The target is flagellar assembly factor FliW, from bacteria.

Target sequence: MKLVSRQFGEVDYVEENILHFSAGLIGFETFQRYLLINSDEEIFYWLVSVDEPEIVFPIFPVKLLQSEYPAVENSEEFAIVRLAKEPSDITVNLKAPLYVNMQEKKGFQKILDSDIFPIDYKLFIQEEG

Starting minibinder: MSREEEERAFEEFLRDARRRAESVSPETRKLIEKVLNSAERTLKRIKREEDEELRWFRIIMFLIAQQLVANLFARD

Folding the sequences together gives this model.
Amino acid sequence: MKLVSRQFGEVDYVEENILHFSAGLIGFETFQRYLLINSDEEIFYWLVSVDEPEIVFPIFPVKLLQSEYPAVENSEEFAIVRLAKEPSDITVNLKAPLYVNMQEKKGFQKILDSDIFPIDYKLFIQEEG
Amino acid sequence: MSREEEERAFEEFLRDARRRAESVSPETRKLIEKVLNSAERTLKRIKREEDEELRWFRIIMFLIAQQLVANLFARD
């Protein structure tokens, strides 16, 4: 099977590569089948819908930003990144992580109960003197 | 800054960050080295990317890696 993306070109995949988000993602609930693509990068992943490849979520492991974070057994937590042309506009959604079980190929998105994790965590903070 | 000056600055960042990583805890060093390996590969793509929009996109990825490394050093 092949997925074609402007960003990644052609990506060959098999059924065993597909991650299943049975409840979908917030705002994209009808899309449930995704590939997790790492284009030689060990820190960024791209969650790409196989049914609509223009739907792409840039994500990275939350552990790169937070030493303590709500965990789910047998799953890794990822945060969706909102990319922007200006670095200062780039944000990370720490309020609604993705939990992915890589062995079972299943994932889900959860809105955390705690308010200490913002939906729009600014990755680049400019300091004023 | 010219492309050459920018790429040189990125290379110096990688070199200096790898040296500084030798002084942090082993757990933090593992994470920093993963990010630096990714940033190094991104830099190689920046150097040969002919599409200006894709090149800027890759620069954004490198800058994100820089910020993650800075955060990891601060957290150690």
């Amino acid at each position: 099977m092949k997925l074609v993306s402007r960003q990644f070109g052609e990506v060959d995949y098999v059924e065993e590569n597909i991650l299943h988000f049975s409840a979908g993602l917030i705002g994209f609930e009808t899309f449930q089948r995704y590939l997790l693509i790492n284009s030689d990068e060990e820190i960024f992943y791209w969650l790409v819908s196989v049914d609509e490849p223009e739907i792409v979520f840039p994500i990275f492991p939350v552990k790169l930003l937070q030493s303590e974070y709500p965990a789910v057994e047998n799953s890794e937590e990822f945060a969706i990144v909102r990319l922007a042309k200006e670095p200062s506009d780039i944000t990370v959604n720490l309020k609604a992580p993705l939990y992915v079980n890589m062995q079972e190929k299943k994932g889900f998105q959860k809105i955390l109960d705690s308010d200490i994790f913002p939906i729009d965590y600014k990755l680049f903070i400019q300091e004023e003197g | 800054m010219s492309r050459e000056e920018e790429e040189r600055a990125f290379e110096e960042f990688l070199r200096d960050a790898r040296r500084r990583a030798e002084s942090v805890s082993p757990e933090t060093r593992k994470l920093i080295e993963k990010v630096l390996n990714s940033a190094e590969r991104t830099l190689k793509r920046i150097k040969r990317e002919e599409d200006e929009e894709l090149r800027w996109f890759r620069i954004i990825m490198f800058l994100i890696a820089q910020q993650l490394v800075a955060n990891l050093f601060a957290r150690d």

All structures and outcomes here are computational predictions, and none has been measured in the laboratory.

Round 1 applies K34E/L68F to the starting design, the initial baseline. Lys34, on binder helix 2, grazes target Glu42 and Ile43, while Leu68, on helix 3, rests against target Phe60, Leu64 and Leu65. The variant underperforms badly in silico and yields no reliable pose. A phenyl ring may be too bulky for the hydrophobic site around binder position 68, and the new glutamate may be repelled by target Glu42.

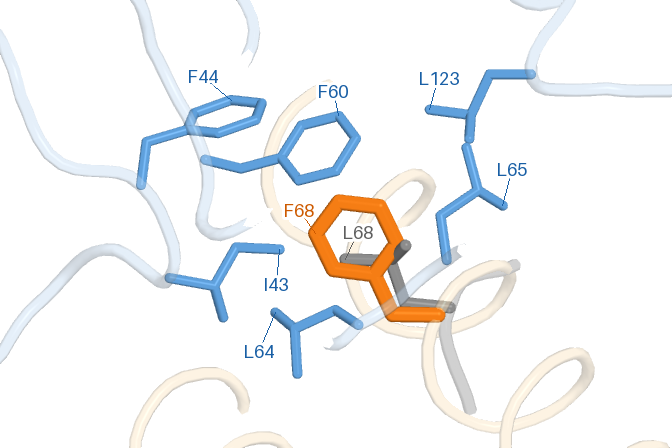
L68F near target Phe60, Leu64 and Leu65, with the old side chain gray, the new one orange and target residues blue. Each close-up shows one of several predicted models, with close polar atoms joined by dashes; only those that persist from model to model count as bonds in the text.

Round 2 tests R41Y/T42D/R75Y. Binder Arg41 hydrogen-bonds to the backbone of target Asp40, and Thr42 to target Glu41. Arg75, on helix 3, bonds to the target's Lys63 backbone and lies against its Ser67. This design ranks lower than the baseline. All of those hydrogen bonds disappear: Tyr41 merely leans on target Asp40, Asp42 has no stable partner, and Tyr75 skims target Leu65. Binder Arg45 also loses its salt bridge to target Glu41. Removing positive charge and adding a carboxylate beside an acidic target loop plausibly contributes.

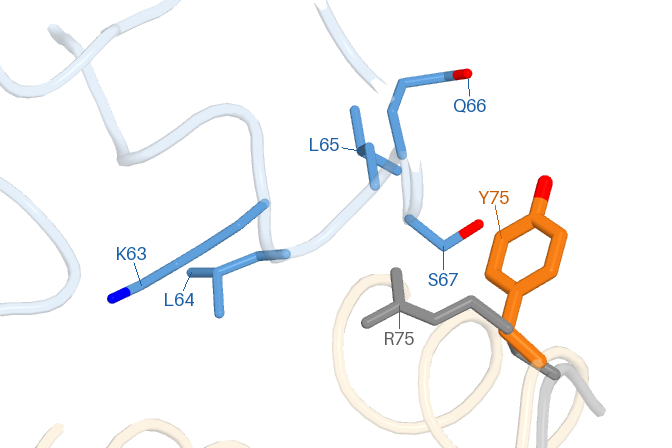
R75Y alongside target residues Lys63 to Ser67.

Round 3 introduces V35F/Q67V. Val35, on binder helix 2, contacts target Ile43, and Gln67, on helix 3, lies across target Leu123 and Phe124. The pair ranks far lower, and the complex cannot be modelled with confidence. Phenylalanine may crowd target Ile43, while a short, branched valine may fail to reach the loop that glutamine covers.

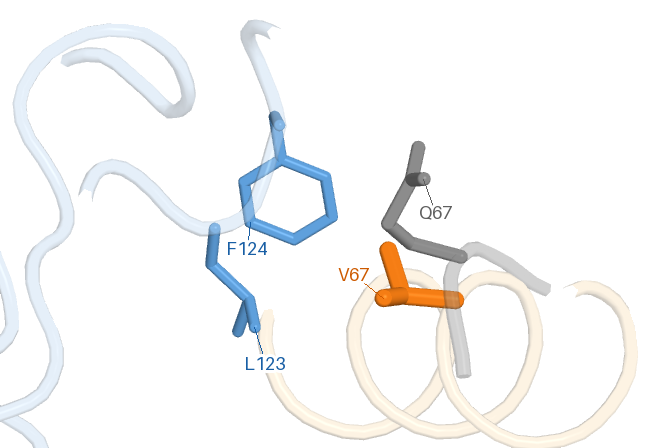
Q67V next to target Leu123 and Phe124.

Round 4 makes L63E/L68I on binder helix 3, where Leu63 touches target Phe124 and Leu68 meets target Phe60, Leu64 and Leu65. The result underperforms heavily in silico, with no dependable binding mode. Glutamate would put a charge against a hydrophobic ring, and isoleucine, which branches closer to the backbone, may fit leucine's site poorly.

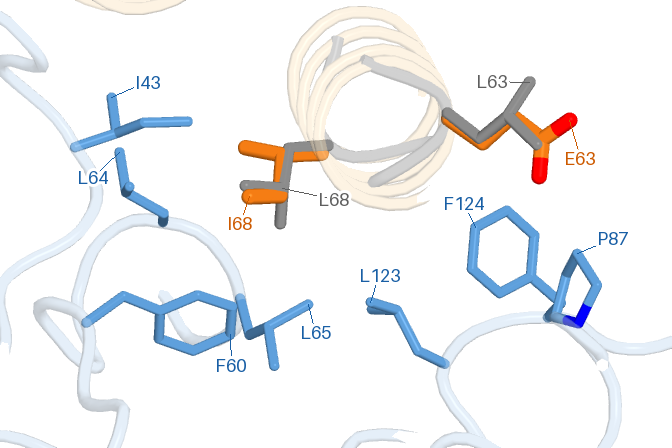
L68I and L63E overlaid on the earlier design's pose, with target Phe60, Leu64, Leu65 and Phe124.

Round 5 combines R45K/Q67R. Arg45, on binder helix 2, forms salt bridges with target Asp40 and Glu41, and Gln67 covers target Leu123 and Phe124. The variant outperforms the starting design in silico and becomes the baseline. Arg67 keeps the glutamine's packing and adds hydrogen bonds to target Tyr121 and the Leu123 backbone. Binder Asn71 gains bonds to the backbone of target Leu64 and Leu65, whereas Lys45 only brushes target Glu42. Arginine's long stem and hydrogen-bonding tip offer the likeliest explanation, although the edits are not tested separately.

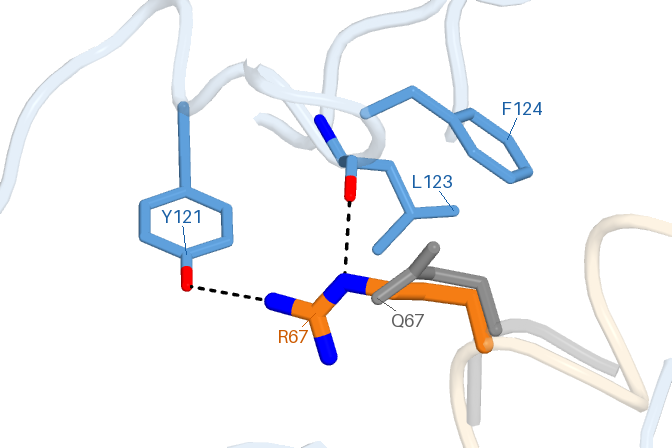
Q67R with target Tyr121, Leu123 and Phe124.

Round 6 tries K34S/L63K/L72F. Binder Lys34 lightly touches target Glu41 and Ile43, Leu63 sits on target Phe124, and Leu72, on helix 3, contacts target Leu64. The design ranks much lower, and its placement on FliW is uncertain. As in round 4, a charged residue replaces binder Leu63, suggesting that neither sign of charge suits that spot, but the other edits could also be responsible.

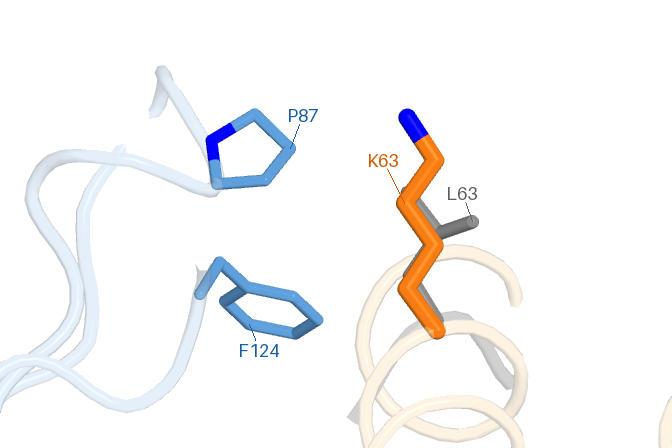
L63K near target Pro87 and Phe124.

In round 7, L63V/L68K replaces the binder leucines that contact target Phe124 and the Phe60, Leu64 and Leu65 patch, respectively. In silico, it underperforms the baseline by a wide margin and finds no convincing pose. Lysine would bring an amine into nonpolar surroundings, and valine may be too short to cover target Phe124.

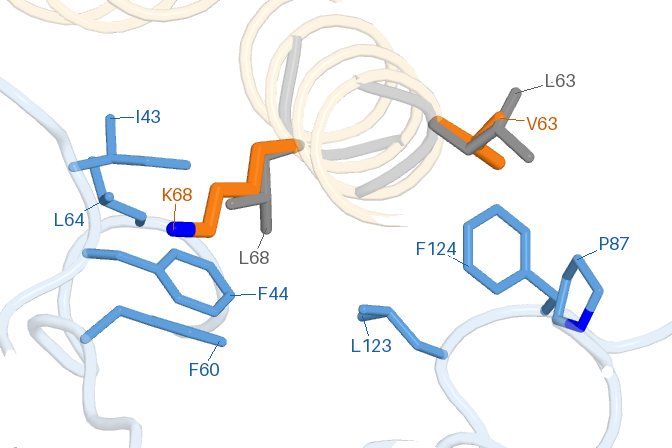
L68K and L63V superposed on the earlier design's pose, with target Phe60, Leu64, Pro87 and Phe124.

Round 8 applies R41V/L54M/M61L. Binder Arg41 bonds to the target's Asp40 backbone. On helix 3, Leu54 has no consistent target contact, and Met61 lies against target Phe44 and Leu83. This combination ranks higher and is adopted as the baseline. Val41 rests on target Asp40 without the hydrogen bond, Met54 remains off the interface, and binder Ser38 gains packing with target Ile43. Leu61 retains target Phe44 and exchanges Leu83 for Trp46. A less flexible leucine may sit well against these aromatic rings, though its share of the gain is unknown.

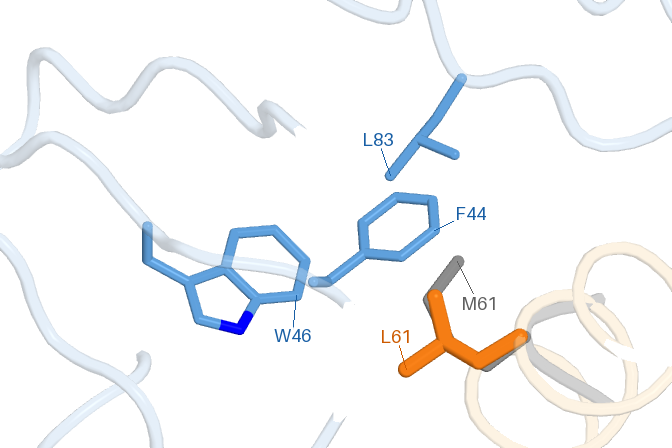
M61L among target Phe44, Trp46 and Leu83.

Round 9 tests S38P/R75Q. Ser38, on binder helix 2, contacts target Glu42 and Ile43 and bonds to the latter's backbone, while Arg75 engages the target's Lys63 backbone and Ser67. The variant ranks about level with the baseline, which is retained. Pro38 gives up the hydrogen bond but extends its packing to target Glu41, and Gln75 bonds to the target's Ser67 backbone instead. Binder Phe57 and Leu61 lose touch with target Trp46. The gains and losses appear to balance.

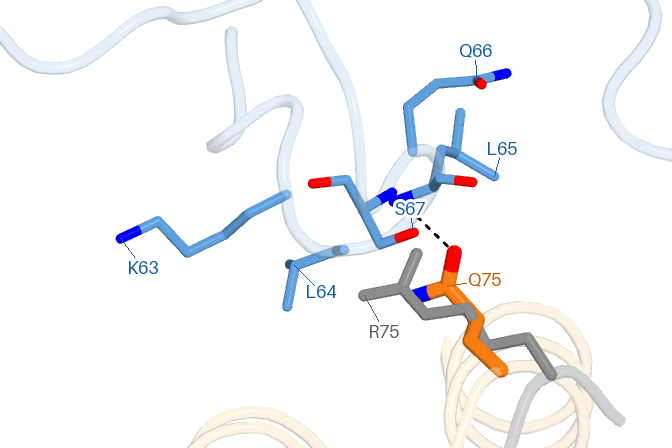
R75Q beside target Lys63, Leu65 and Ser67.

Round 10 introduces T42V/K45Q/I64L. In the current model, binder Thr42 has no stable partner and Lys45 pairs with target Asp40 and Glu42. Ile64, on helix 3, nestles among target Phe44, Ile90, Leu123 and Phe124. The design ranks far lower. Val42 grazes target Asp40, and Gln45 trades the salt bridges for a bond to the target's Ser39 backbone. Leu64 keeps target Phe44 and Leu123 but loses Ile90 and Phe124, suggesting that this site depends on isoleucine's shape.

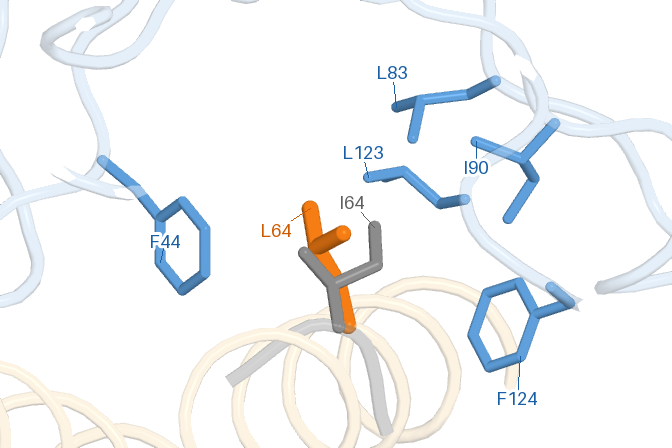
I64L with target Phe44, Ile90, Leu123 and Phe124.

Round 11 makes I64Q/N71D/R75K, all on binder helix 3. Ile64 occupies the hydrophobic site just described, while Asn71 and Arg75 bond to the backbone of target Leu64 and Lys63, respectively. The variant underperforms severely in silico, and no trustworthy pose emerges. Burying a polar glutamine is a likely cost, and aspartate cannot donate a hydrogen bond as asparagine can.

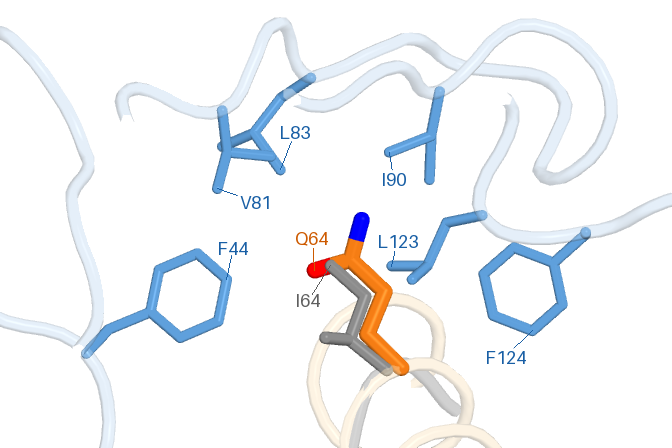
I64Q mapped onto the earlier design's pose, among target Phe44, Ile90, Leu123 and Phe124.

Round 12 combines K45E/N71A/L72I. Binder Lys45 forms salt bridges with target Asp40 and Glu42, Asn71 bonds to the target's Leu64 backbone, and Leu72 touches that same leucine. The ranking is essentially unchanged, and the baseline stays. Glu45 has no lasting contact, Ala71 skims target Leu64 and Leu65, and Ile72 preserves the leucine's packing. The lost polar contacts therefore seem dispensable, which points away from K45Q as the main problem in round 10.

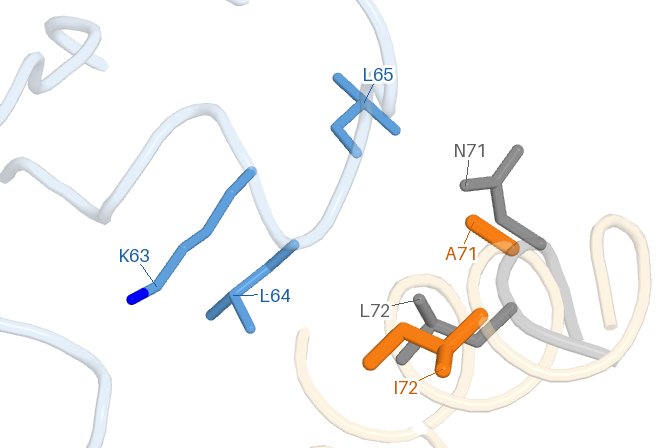
N71A and L72I near target Lys63, Leu64 and Leu65.

Round 13 tries V41A/N71L. Binder Val41 leans on target Asp40, and Asn71 bonds to the target's Leu64 backbone. The pair ranks far below the baseline and lacks a credible pose. Because alanine is tolerated at binder position 71, the missing hydrogen bond is an unlikely explanation. Leucine may crowd the target backbone, or the smaller Ala41 may matter.

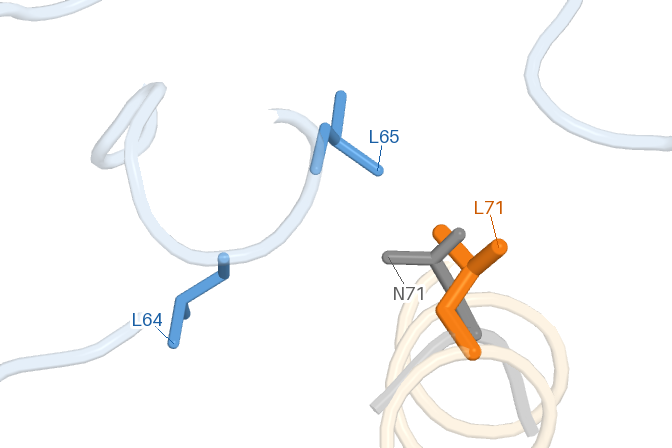
N71L next to target Leu64 and Leu65.

Round 14 applies L31M/K34Y on binder helix 2. Leu31 contacts target Lys63 and Leu64, and Lys34 sits loosely by target Ile43 and Tyr45. This design underperforms markedly in silico. Met31 retains only target Leu64, while Tyr34 presses on target Ile43 and bonds to the Glu42 backbone. The contacts do not readily explain so large a drop.

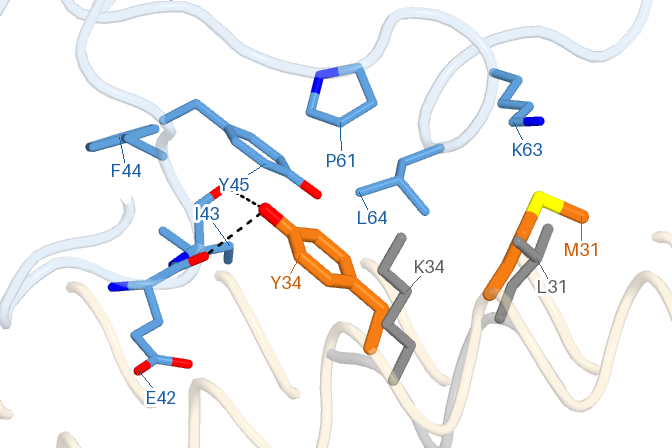
K34Y and L31M with target Glu42, Ile43, Tyr45, Lys63 and Leu64.

Round 15 tests L31S/R67Q. Binder Leu31 rests on target Lys63 and Leu64, and Arg67 covers target Leu123 and Phe124 while bonding to Tyr121 and the Leu123 backbone. The variant ranks much lower. Ser31 loses steady contact, Gln67 keeps only the packing, and binder Asn71 loses its backbone bond. This supports a role for Arg67 in round 5, although removing the hydrophobic Leu31 probably costs something too.

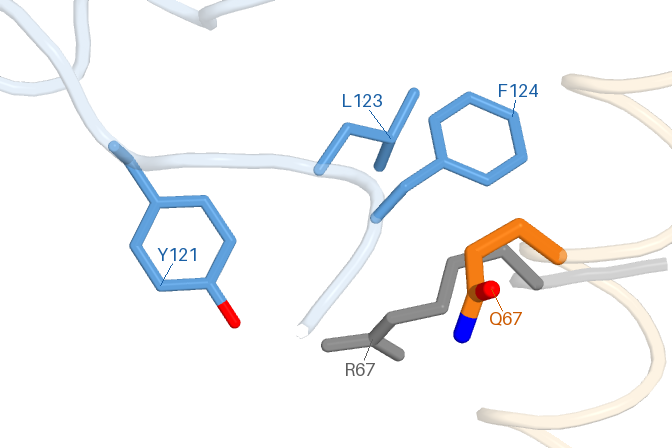
R67Q beside target Tyr121, Leu123 and Phe124.

Round 16 introduces K34W/K45H/L63Y. Binder Lys34 brushes target Ile43 and Tyr45, Lys45 pairs with target Asp40 and Glu42, and Leu63 contacts target Phe124. In silico, the design underperforms substantially. Trp34 spreads over target Ile43, Tyr45 and Leu64, His45 bonds to target Glu41, and Tyr63 reaches target Pro87 as well as Phe124. As in round 14, broader contact brings no benefit, perhaps because large rings disturb how the binder helices sit.

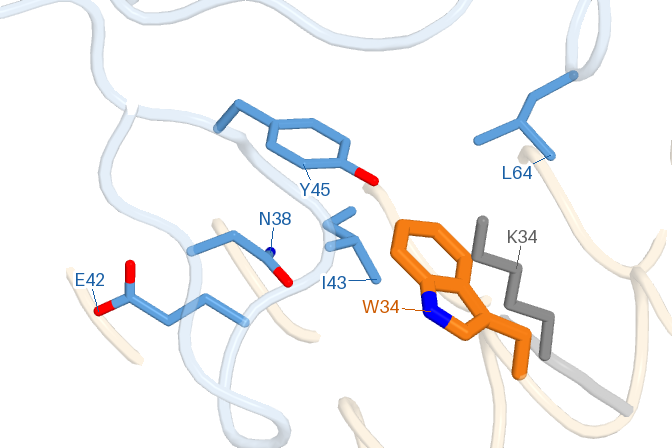
K34W near target Ile43, Tyr45 and Leu64.

Round 17 makes R18W/A65S. Neither Arg18, on binder helix 1, nor Ala65, on helix 3, touches the target consistently. The variant ranks higher and becomes the baseline. Trp18 stays off the interface, Ser65 just reaches target Ile43 and Phe44, and binder Lys34 now lies near the like charge of target Lys63. These contacts do not account for the gain, which may arise within the binder itself.

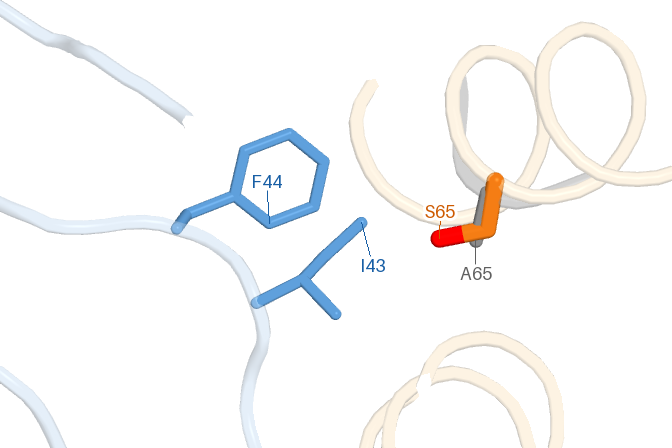
A65S next to target Ile43 and Phe44.

Round 18 combines F57N/R67E/L72E on binder helix 3. Phe57 lies against target Trp46, Arg67 engages target Tyr121, Leu123 and Phe124, and Leu72 grazes target Leu64. The design ranks far lower, with no reliable pose. Asparagine removes an aromatic contact, Glu67 cannot donate arginine's hydrogen bonds, and Glu72 places a charge by a nonpolar residue. Any of these could contribute.

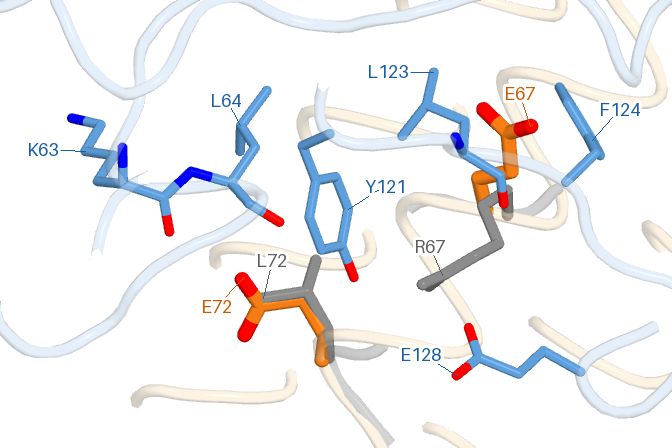
R67E and L72E overlaid on the earlier design's pose, with target Leu64, Tyr121, Leu123 and Phe124.

The best design overall comes from round 17 and carries R18W/R41V/R45K/L54M/M61L/A65S/Q67R. It far outperforms the starting design in silico, and its interface is predicted with confidence.

Final sequence: MSREEEERAFEEFLRDAWRRAESVSPETRKLIEKVLNSAEVTLKKIKREEDEEMRWFRIILFLISQRLVANLFARD

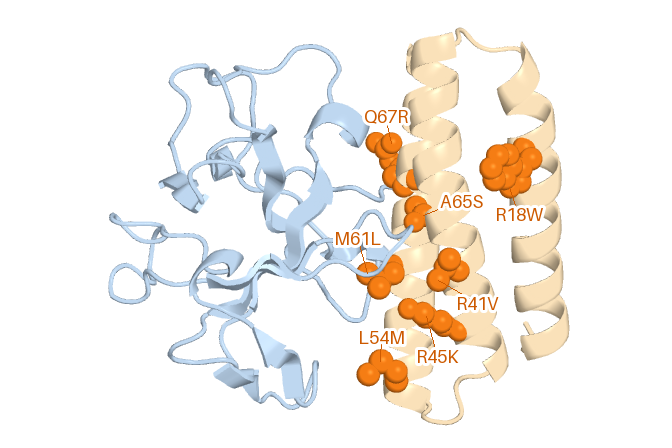
The final complex, with the target pale blue, the binder pale orange and side chains that differ from the start shown as orange spheres.

For FliW, the predictions favor a closely fitted hydrophobic face on binder helix 3. Phe57 and Leu61 meet target Trp46, Ile60 meets Pro87 and Ile90, Leu63 covers Phe124, Ile64 sits among Phe44, Leu123 and Phe124, and Leu68 contacts Phe60, Leu64 and Leu65. On helix 2, the aliphatic Leu31 and Val35 extend this face to target Leu64 and Ile43. The best-supported polar residue is binder Arg67, which both packs and hydrogen-bonds along the target loop from Tyr121 to Phe124.

The periphery appears more forgiving, since designs that lose the salt bridges at binder position 45, or carry Ala71 or Gln75, can hold their rank. The predictions disfavor polar or charged replacements in the hydrophobic face, large aromatic rings at binder positions 34, 35, 63 and 68, and even leucine–isoleucine swaps at 64 and 68. Because every round combines edits, these preferences for individual positions remain inferences.